# Nanobody substitutions against a Pseudomonas Cro/CI family regulator

The surface this nanobody covers is a patch of strands, loops and short helical stretches, where hydrophobic side chains lie among polar and charged ones. It belongs to a Cro/CI family transcriptional regulator from Pseudomonas.

Target sequence: MRPEEILIPQYDVRGAMGHGQVPADYNEAIRNLVIREDVLREKGVTYTSPEALAMITGWGQSMEGTINDKDPVIVDRGVNEFIGEGVYVLTWHGLLYIKRVQQKDAEHFWLISDNPKNKDLEARIEDVTIHAKVLLVWNAKKV

Starting nanobody: EVQLVESGGGLVQAGGSLRLSCVASGITSSLDSVAWYRQPPGNERDWVATIGSAKTNYADSVKGRFTVSRDNAKNTLYLQMNSLEPEDTATYYCWDFWDNIWGQGTLVTVSS

Predicted complex (target, then binder):
């Protein structure tokens, strides 16, 4: 691996999903990503450290339009708290989610589904554990 | 290889206290996304608490009675359980989110 390159390992999120969260057709097409740091910089991506980066496979329909089912997603595991509006990997009441998070008030978050067919959820800040921030999504399109 | 080992379980009377330990060994990067779960006899595992880098989150059923703390020098998480009730009877597990590692569990029995 060249000095300008970062290895971003695939993380299998199925182990972190609760019973019934794993989609029947969940499948990871990409195992690891080696990428040049300047490619990330060109996309405006900043991160806590290269070692904190992980790749996960998106699932479900709630973030459709931003993260489609099975899209590769790069996350920063070094972000373990809310640091402003963004898309986060989080657990809430023991279940795993990828949601856009906004602070509603001093005691609550909005957990936002970017798919307009889904309803936004109000969550107490004390009930949400943030595991990572989503930095980059690869949307594959048929042409 | 990363491993999590729980200890400190046992039999205790209602109203009593216990402190559980979860010792991490290997290369676990941090304790920032480790959770305590419990499995009551004949039931599914329930989330109890998650320790994060900034704050700890608790299930409503244990809030105010249970406290999670860490000793990073020993790679150990603690679960201090006070005012125990018979409903707290369960096998208690620690779990690391990013490594996807469960401990073997430690049994807590609360007698009335």
């Amino acid at each position: 691996m060249r000095p300008e390159e970062i290895l971003i390992p695939q993380y299998d999120v199925r182990g972190a999903m609760g019973h019934g969260q794993v989609p029947a057709d969940y499948n990871e097409a990409i195992r690891n990503l080696v990428i040049r740091e300047d490619v990330l910089r060109e996309k405006g991506v900043t991160y806590t450290s290269p070692e904190a980066l992980a790749m996960i496979t998106g699932w479900g329909q709630s973030m459709e339009g931003t993260i489609n089912d099975k899209d590769p997603v790069i996350v920063d595991r070094g972000v373990n708290e809310f640091i402003g509006e963004g898309v986060y990997v989080l657990t809430w009441h023991g279940l795993l989610y990828i949601k856009r998070v906004q602070q509603k008030d001093a005691e609550h978050f909005w957990l936002i589904s970017d798919n307009p067919k889904n309803k936004d959820l109000e969550a107490r800040i004390e009930d949400v554990t943030i595991h990572a921030k989503v930095l980059l999504v690869w949307n594959a399109k048929k042409v | 290889e990363v491993q999590l080992v729980e200890s400190g379980g046992g039999l205790v009377q209602a109203g009593g206290s216990l402190r559980l330990s979860c010792v991490a060994s290997g290369i676990t990067s941090s304790l920032d996304s480790v959770a305590w779960y419990r499995q009551p006899p004949g039931n599914e595992r329930d989330w109890v608490a998650t320790i994060g880098s900034a704050k700890t989150n608790y299930a409503d059923s244990v809030k105010g009675r249970f406290t999670v703390s860490r000793d990073n020098a020993k790679n150990t998480l603690y679960l201090q359980m006070n005012s125990l009730e018979p409903e707290d009877t369960a096998t208690y597990y620690c779990w690391d989110f990013w490594d996807n590692i469960w401990g073997q569990g430690t049994l807590v029995t609360v007698s009335s």

All structures and binding changes here are computational predictions, not laboratory observations. Numbering runs sequentially along each chain and follows no antibody scheme. Each mutant is made from, and compared with, the best design so far, called the incumbent.

## T50S/N57F

What do a smaller hydroxyl side chain and a new aromatic ring do in CDR2?

T50S/N57F is predicted to weaken binding. Neither the starting nanobody nor this mutant can be placed reliably on the target, so contacts offer no explanation.

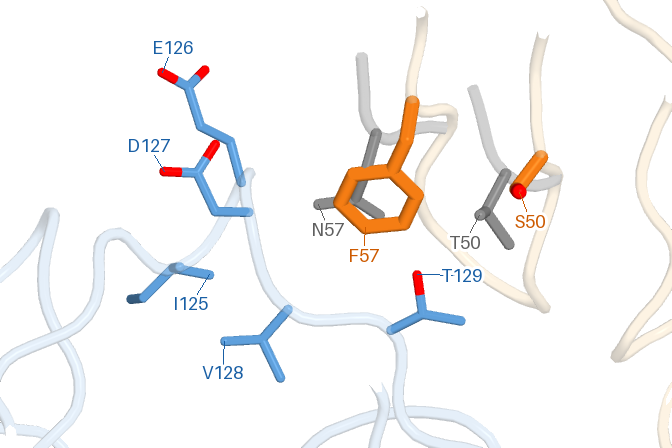
T50S/N57F, with old side chains gray, new ones orange and target residues I125 to T129 blue. Throughout, dashed lines are the polar contacts of just the one model drawn; the text counts only contacts that most of the models share.

## T50S/N57Y

What if that ring carries a hydroxyl?

T50S/N57Y also scores below the incumbent. Tyrosine can form hydrogen bonds that phenylalanine cannot, but the binding geometry remains unresolved.

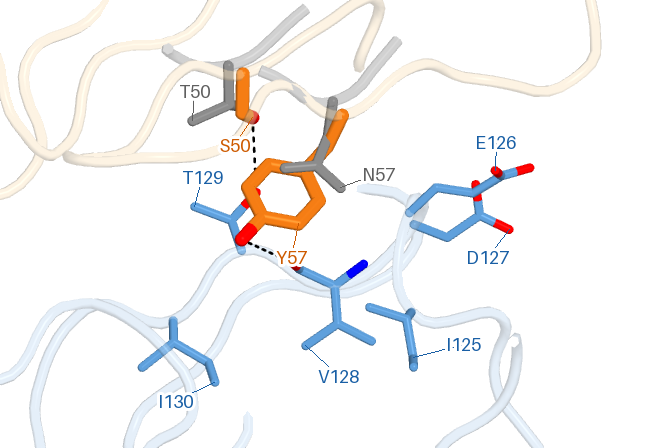
T50S/N57Y beside target residues I125 to I130.

## N57H/W95N

How does histidine in CDR2 combine with asparagine in CDR3?

N57H/W95N is predicted to destabilize the complex. It trades a large aromatic surface at position 95 for a small amide, but without a dependable structure neither substitution can be singled out.

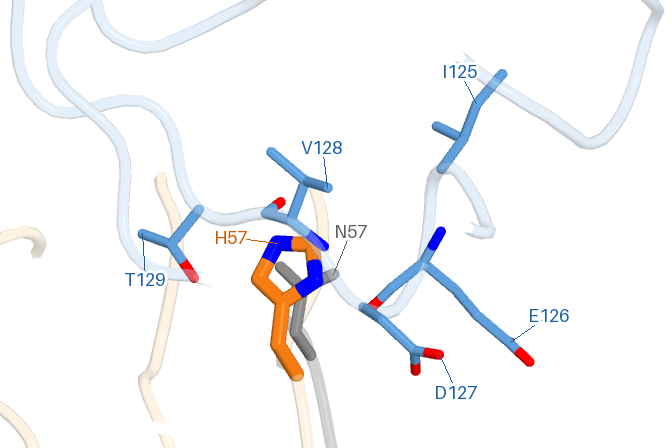
N57H with target residues I125 to T129.

## W98H

Does a smaller, more polar ring suit CDR3?

W98H scores below the incumbent. This lone substitution suggests that tryptophan's size or hydrophobicity matters here, although the binder's placement is still uncertain.

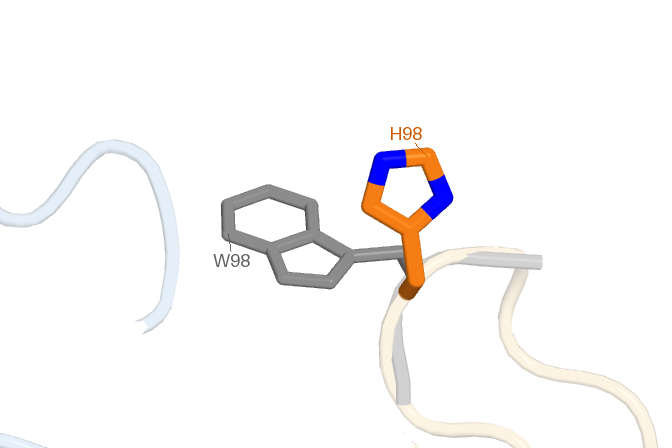
W98H, with the old binder laid onto the new pose and no target residue near enough to draw.

## A54R/Y58D

What comes of adding opposite charges in and around CDR2?

A54R/Y58D leaves predicted binding about the same. No reliable arrangement emerges, and the starting nanobody remains the incumbent.

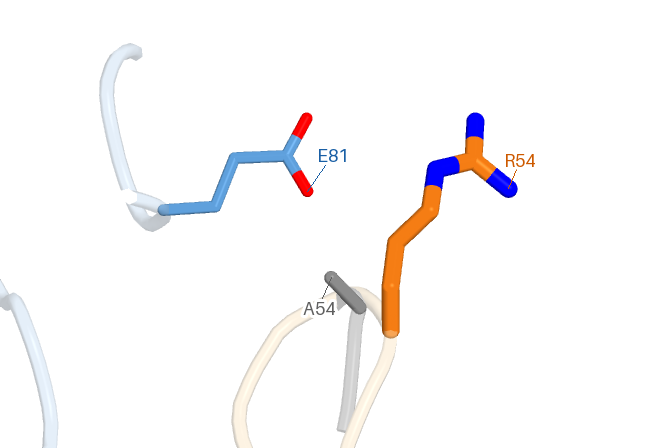
A54R with target E81.

## S53V

What happens when a CDR2 serine becomes valine?

S53V is predicted to strengthen binding and is carried forward. The model now settles on a binding geometry, with V53 resting against target N80. The branched side chain may offer a better packing surface than serine, or may restrain the loop.

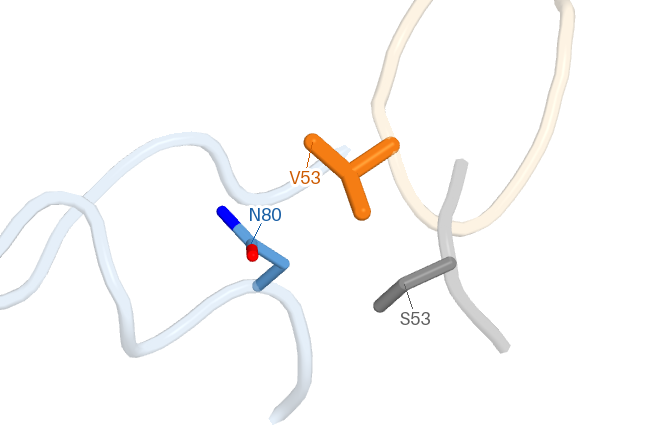
S53V with target N80.

## A54Y/K55G

How do the next positions respond when one grows and the other loses its side chain?

A54Y/K55G is predicted to destabilize the complex. In the incumbent, A54 grazes target N80, and K55 hydrogen-bonds to the backbone of target I125 and V128. The mutant has no well-defined placement. Lost lysine bonds, glycine's flexibility or crowding by tyrosine could each be responsible.

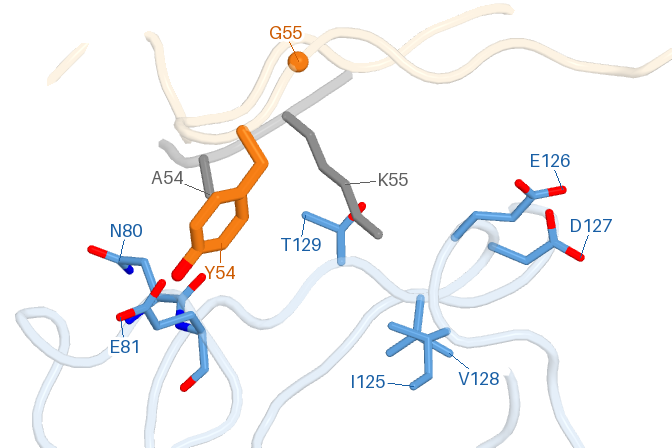
A54Y/K55G laid onto the earlier pose, with target N80, E81 and I125 to T129.

## L31F/D99L

What do phenylalanine in CDR1 and leucine in CDR3 bring?

L31F/D99L scores above the incumbent, and both substitutions stay. Binder D99 only skims target Y11 and D12, whereas L99 packs against Y11. Leucine plausibly suits the aromatic ring while removing a negative charge near the target's aspartate. Binder position 31 makes no lasting contact in either form, though an indirect contribution is possible.

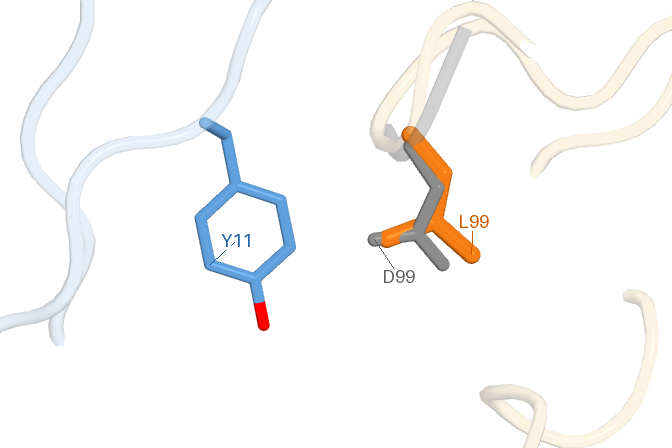
D99L with target Y11.

## W95E/N100H

How does CDR3 take glutamate and histidine together?

W95E/N100H is predicted to weaken binding greatly. Beforehand, binder W95 brushes target R14, while N100 hydrogen-bonds to target D12 and lies against D12 and R14. Afterward the nanobody cannot be positioned with confidence. The loss of tryptophan's bulk or of asparagine's hydrogen bond may be the cause.

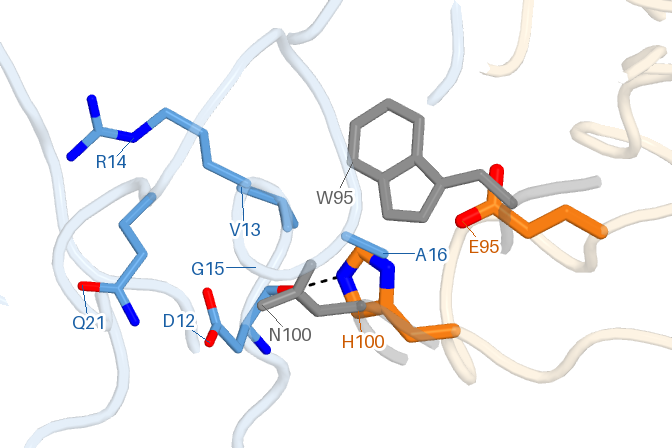
W95E/N100H with target D12 to A16 and Q21.

## K55T/W98Y

What follows from smaller side chains in both CDR2 and CDR3?

K55T/W98Y scores far below the incumbent. Binder W98 nestles among target Y11, V13, I56, V75, R77, H131 and A132. Y98 keeps Y11, V13 and R77 and bonds to the H131 backbone, but loses I56, V75 and A132, suggesting an underfilled hydrophobic pocket.

Binder K55 bonds to the backbone of target I125, E126 and V128 and leans on T129, whereas T55 only bonds to T129. Elsewhere, binder S33 and N57 gain contacts while Y37 and T50 lose theirs. Either substitution could account for the drop.

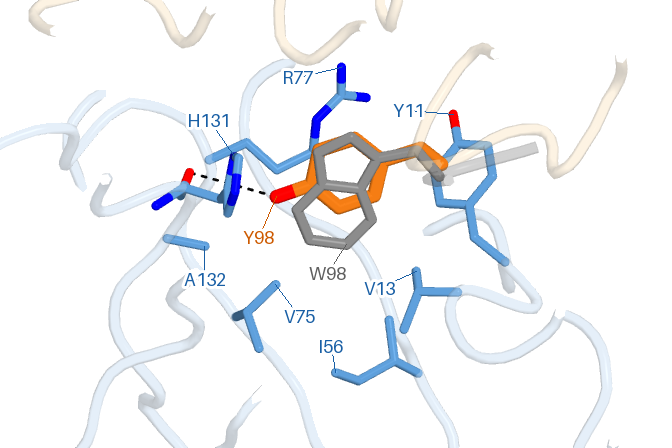
W98Y with target Y11, V13, I56, V75, R77, H131 and A132.

## K55R/W98V

What about arginine and valine at the same positions?

K55R/W98V is predicted to destabilize the complex severely. The incumbent's backbone bonds and filled pocket give way to an uncertain placement. Arginine keeps the charge but alters hydrogen-bond geometry, and valine is probably too small for the pocket. Their effects cannot be separated.

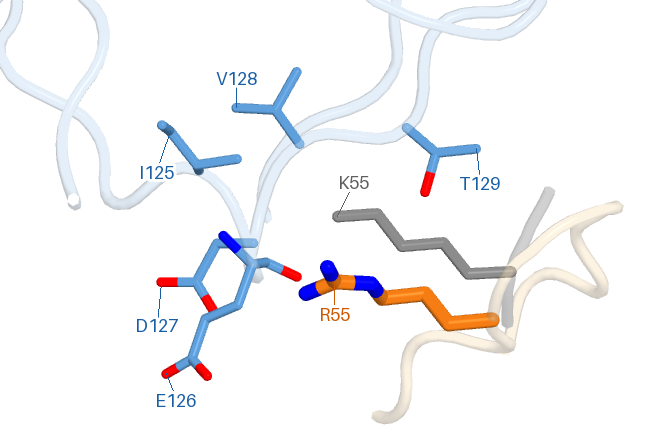
K55R laid onto the earlier pose, with target I125 to T129.

## D32E/T50V

Does it matter if a CDR1 acid lengthens and a CDR2 hydroxyl becomes a methyl?

D32E/T50V scores about level with the incumbent and is not kept. Binder D32 lightly touches target H131, while E32 forms a salt bridge with target R77. V50 meets target T91 as threonine does. Binder S33 and W102 also gain packing against target H131 and A16, respectively, yet these additions bring no clear predicted benefit.

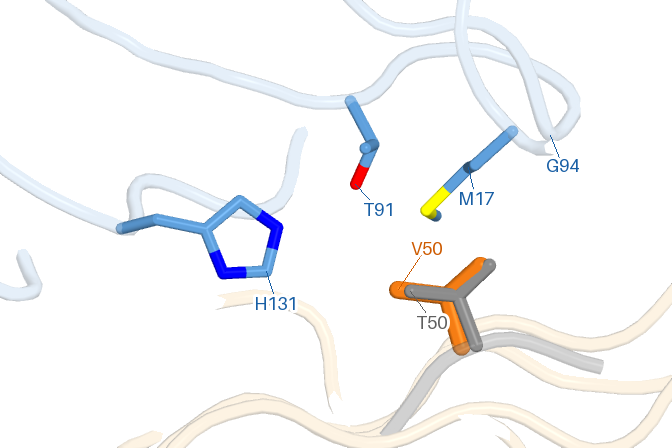
T50V with target M17, T91, G94 and H131.

## G52Y/F97L

What if CDR2 gains a ring while CDR3 gives one up?

A large loss of binding strength is predicted for G52Y/F97L. Binder G52 sits just within reach of target T129 and H131. Y52 bonds to the backbone of target R77 and H131 and presses against N80 and H131. Binder F97 contacts target L96 and H131, but L97 retains only H131.

The nanobody shifts, parting T50 from target T91 and K55 from target I125 and T129. Tyrosine may need more room than the original arrangement allows.

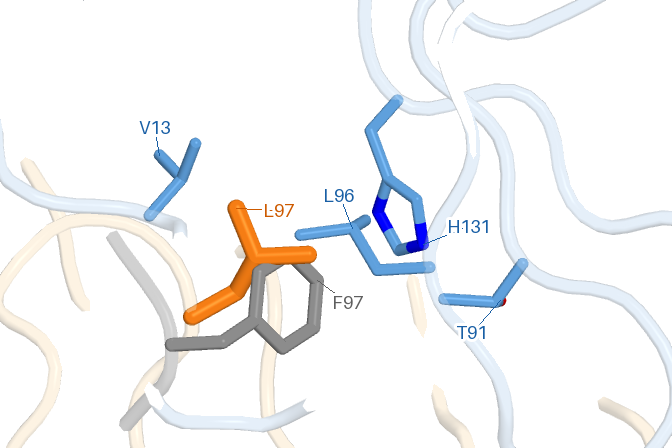
F97L with target V13, T91, L96 and H131.

## T28D/F97L

How does the same leucine fare alongside an aspartate in CDR1?

T28D/F97L is predicted to stabilize the complex and becomes the incumbent. Like phenylalanine, L97 reaches target L96 and H131, while binder position 28 has no persistent contact before or after. Binder S33 gains packing against target H131, and N100 against target G15. Binder T50 and K55 lose their packing against target T91 and T129, respectively.

The contacts do not reveal which substitution helps. Leucine's acceptance here does point to G52Y as the likelier problem in the previous mutant.

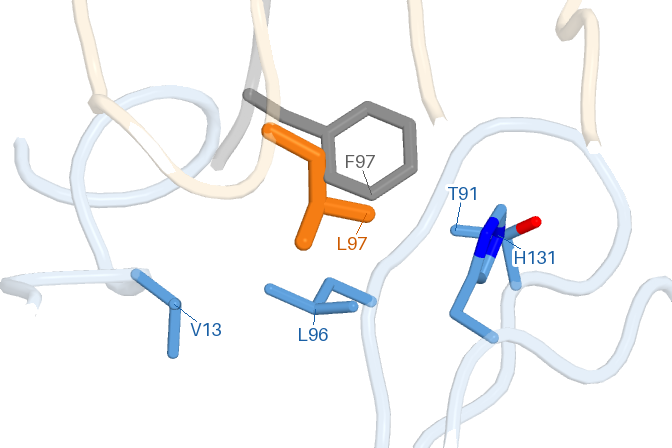
F97L beside target V13, T91, L96 and H131.

## D28S/T56E

What does moving a negative charge from CDR1 to CDR2 do?

D28S/T56E leaves predicted binding essentially unchanged, so the incumbent stays. Neither position engages the target consistently in either design. Binder N100 loses its packing against target G15 at no evident cost.

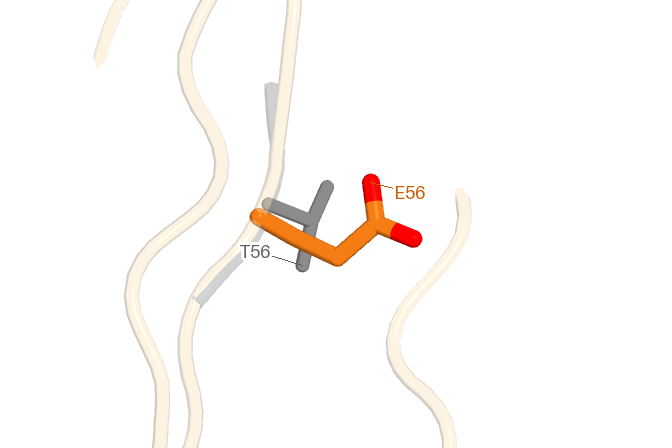
T56E, with no target residue near enough to draw.

## S30N

How does an amide compare with a hydroxyl in CDR1?

S30N scores about the same as the incumbent and is not adopted. Binder S30 hydrogen-bonds to target R77, which N30 merely grazes, so that bond appears dispensable.

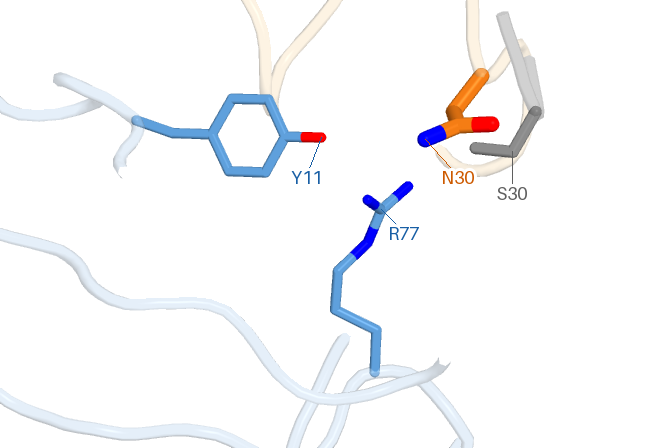
S30N with target Y11 and R77.

## T28D/L31F/S53V/F97L/D99L

The best design carries these substitutions and scores far above the start, with moderate confidence in its modelled interface.

Final sequence: EVQLVESGGGLVQAGGSLRLSCVASGIDSSFDSVAWYRQPPGNERDWVATIGVAKTNYADSVKGRFTVSRDNAKNTLYLQMNSLEPEDTATYYCWDLWLNIWGQGTLVTVSS

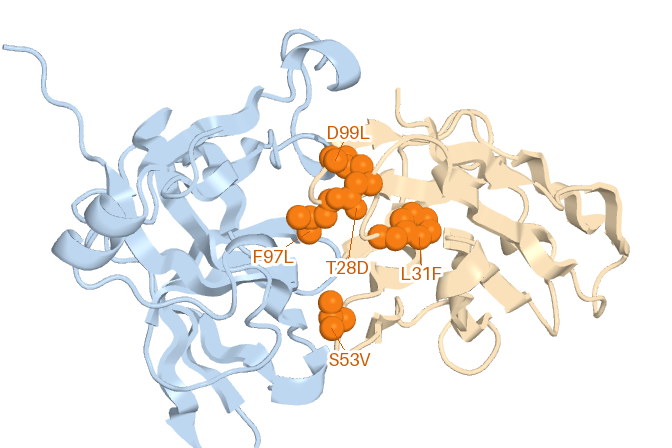
The final complex, with the target pale blue, the binder pale orange and side chains that differ from the start as orange spheres.

What does this target want from a binder?

In CDR3, the predictions favor tryptophan at 98, filling the pocket that includes target Y11, V13, I56, V75 and A132. Leucines suit its flanks: in the final model, L97 meets target L96 and H131, while L99 now joins I101 against target Y26. Binder W95 covers target A16, and the polar N100 bonds to the backbone of target D12.

In CDR2, they favor a compact valine at 53 against target N80, the only gain traced to a single substitution. They also favor keeping K55, which bonds to the backbone of target I125 and V128, and N57, which bonds to target T129 and the E126 backbone. In CDR1, the acidic D32 pairs with target R77, and glutamate appears tolerated.

The predictions argue against shrinking W98. With less certainty, because the substitutions come in pairs, they also disfavor bulk at 52, rings at 57, and replacing K55, W95 or N100. Extra contacts alone do not guarantee stronger predicted binding, especially when they come with a shift that disturbs existing ones.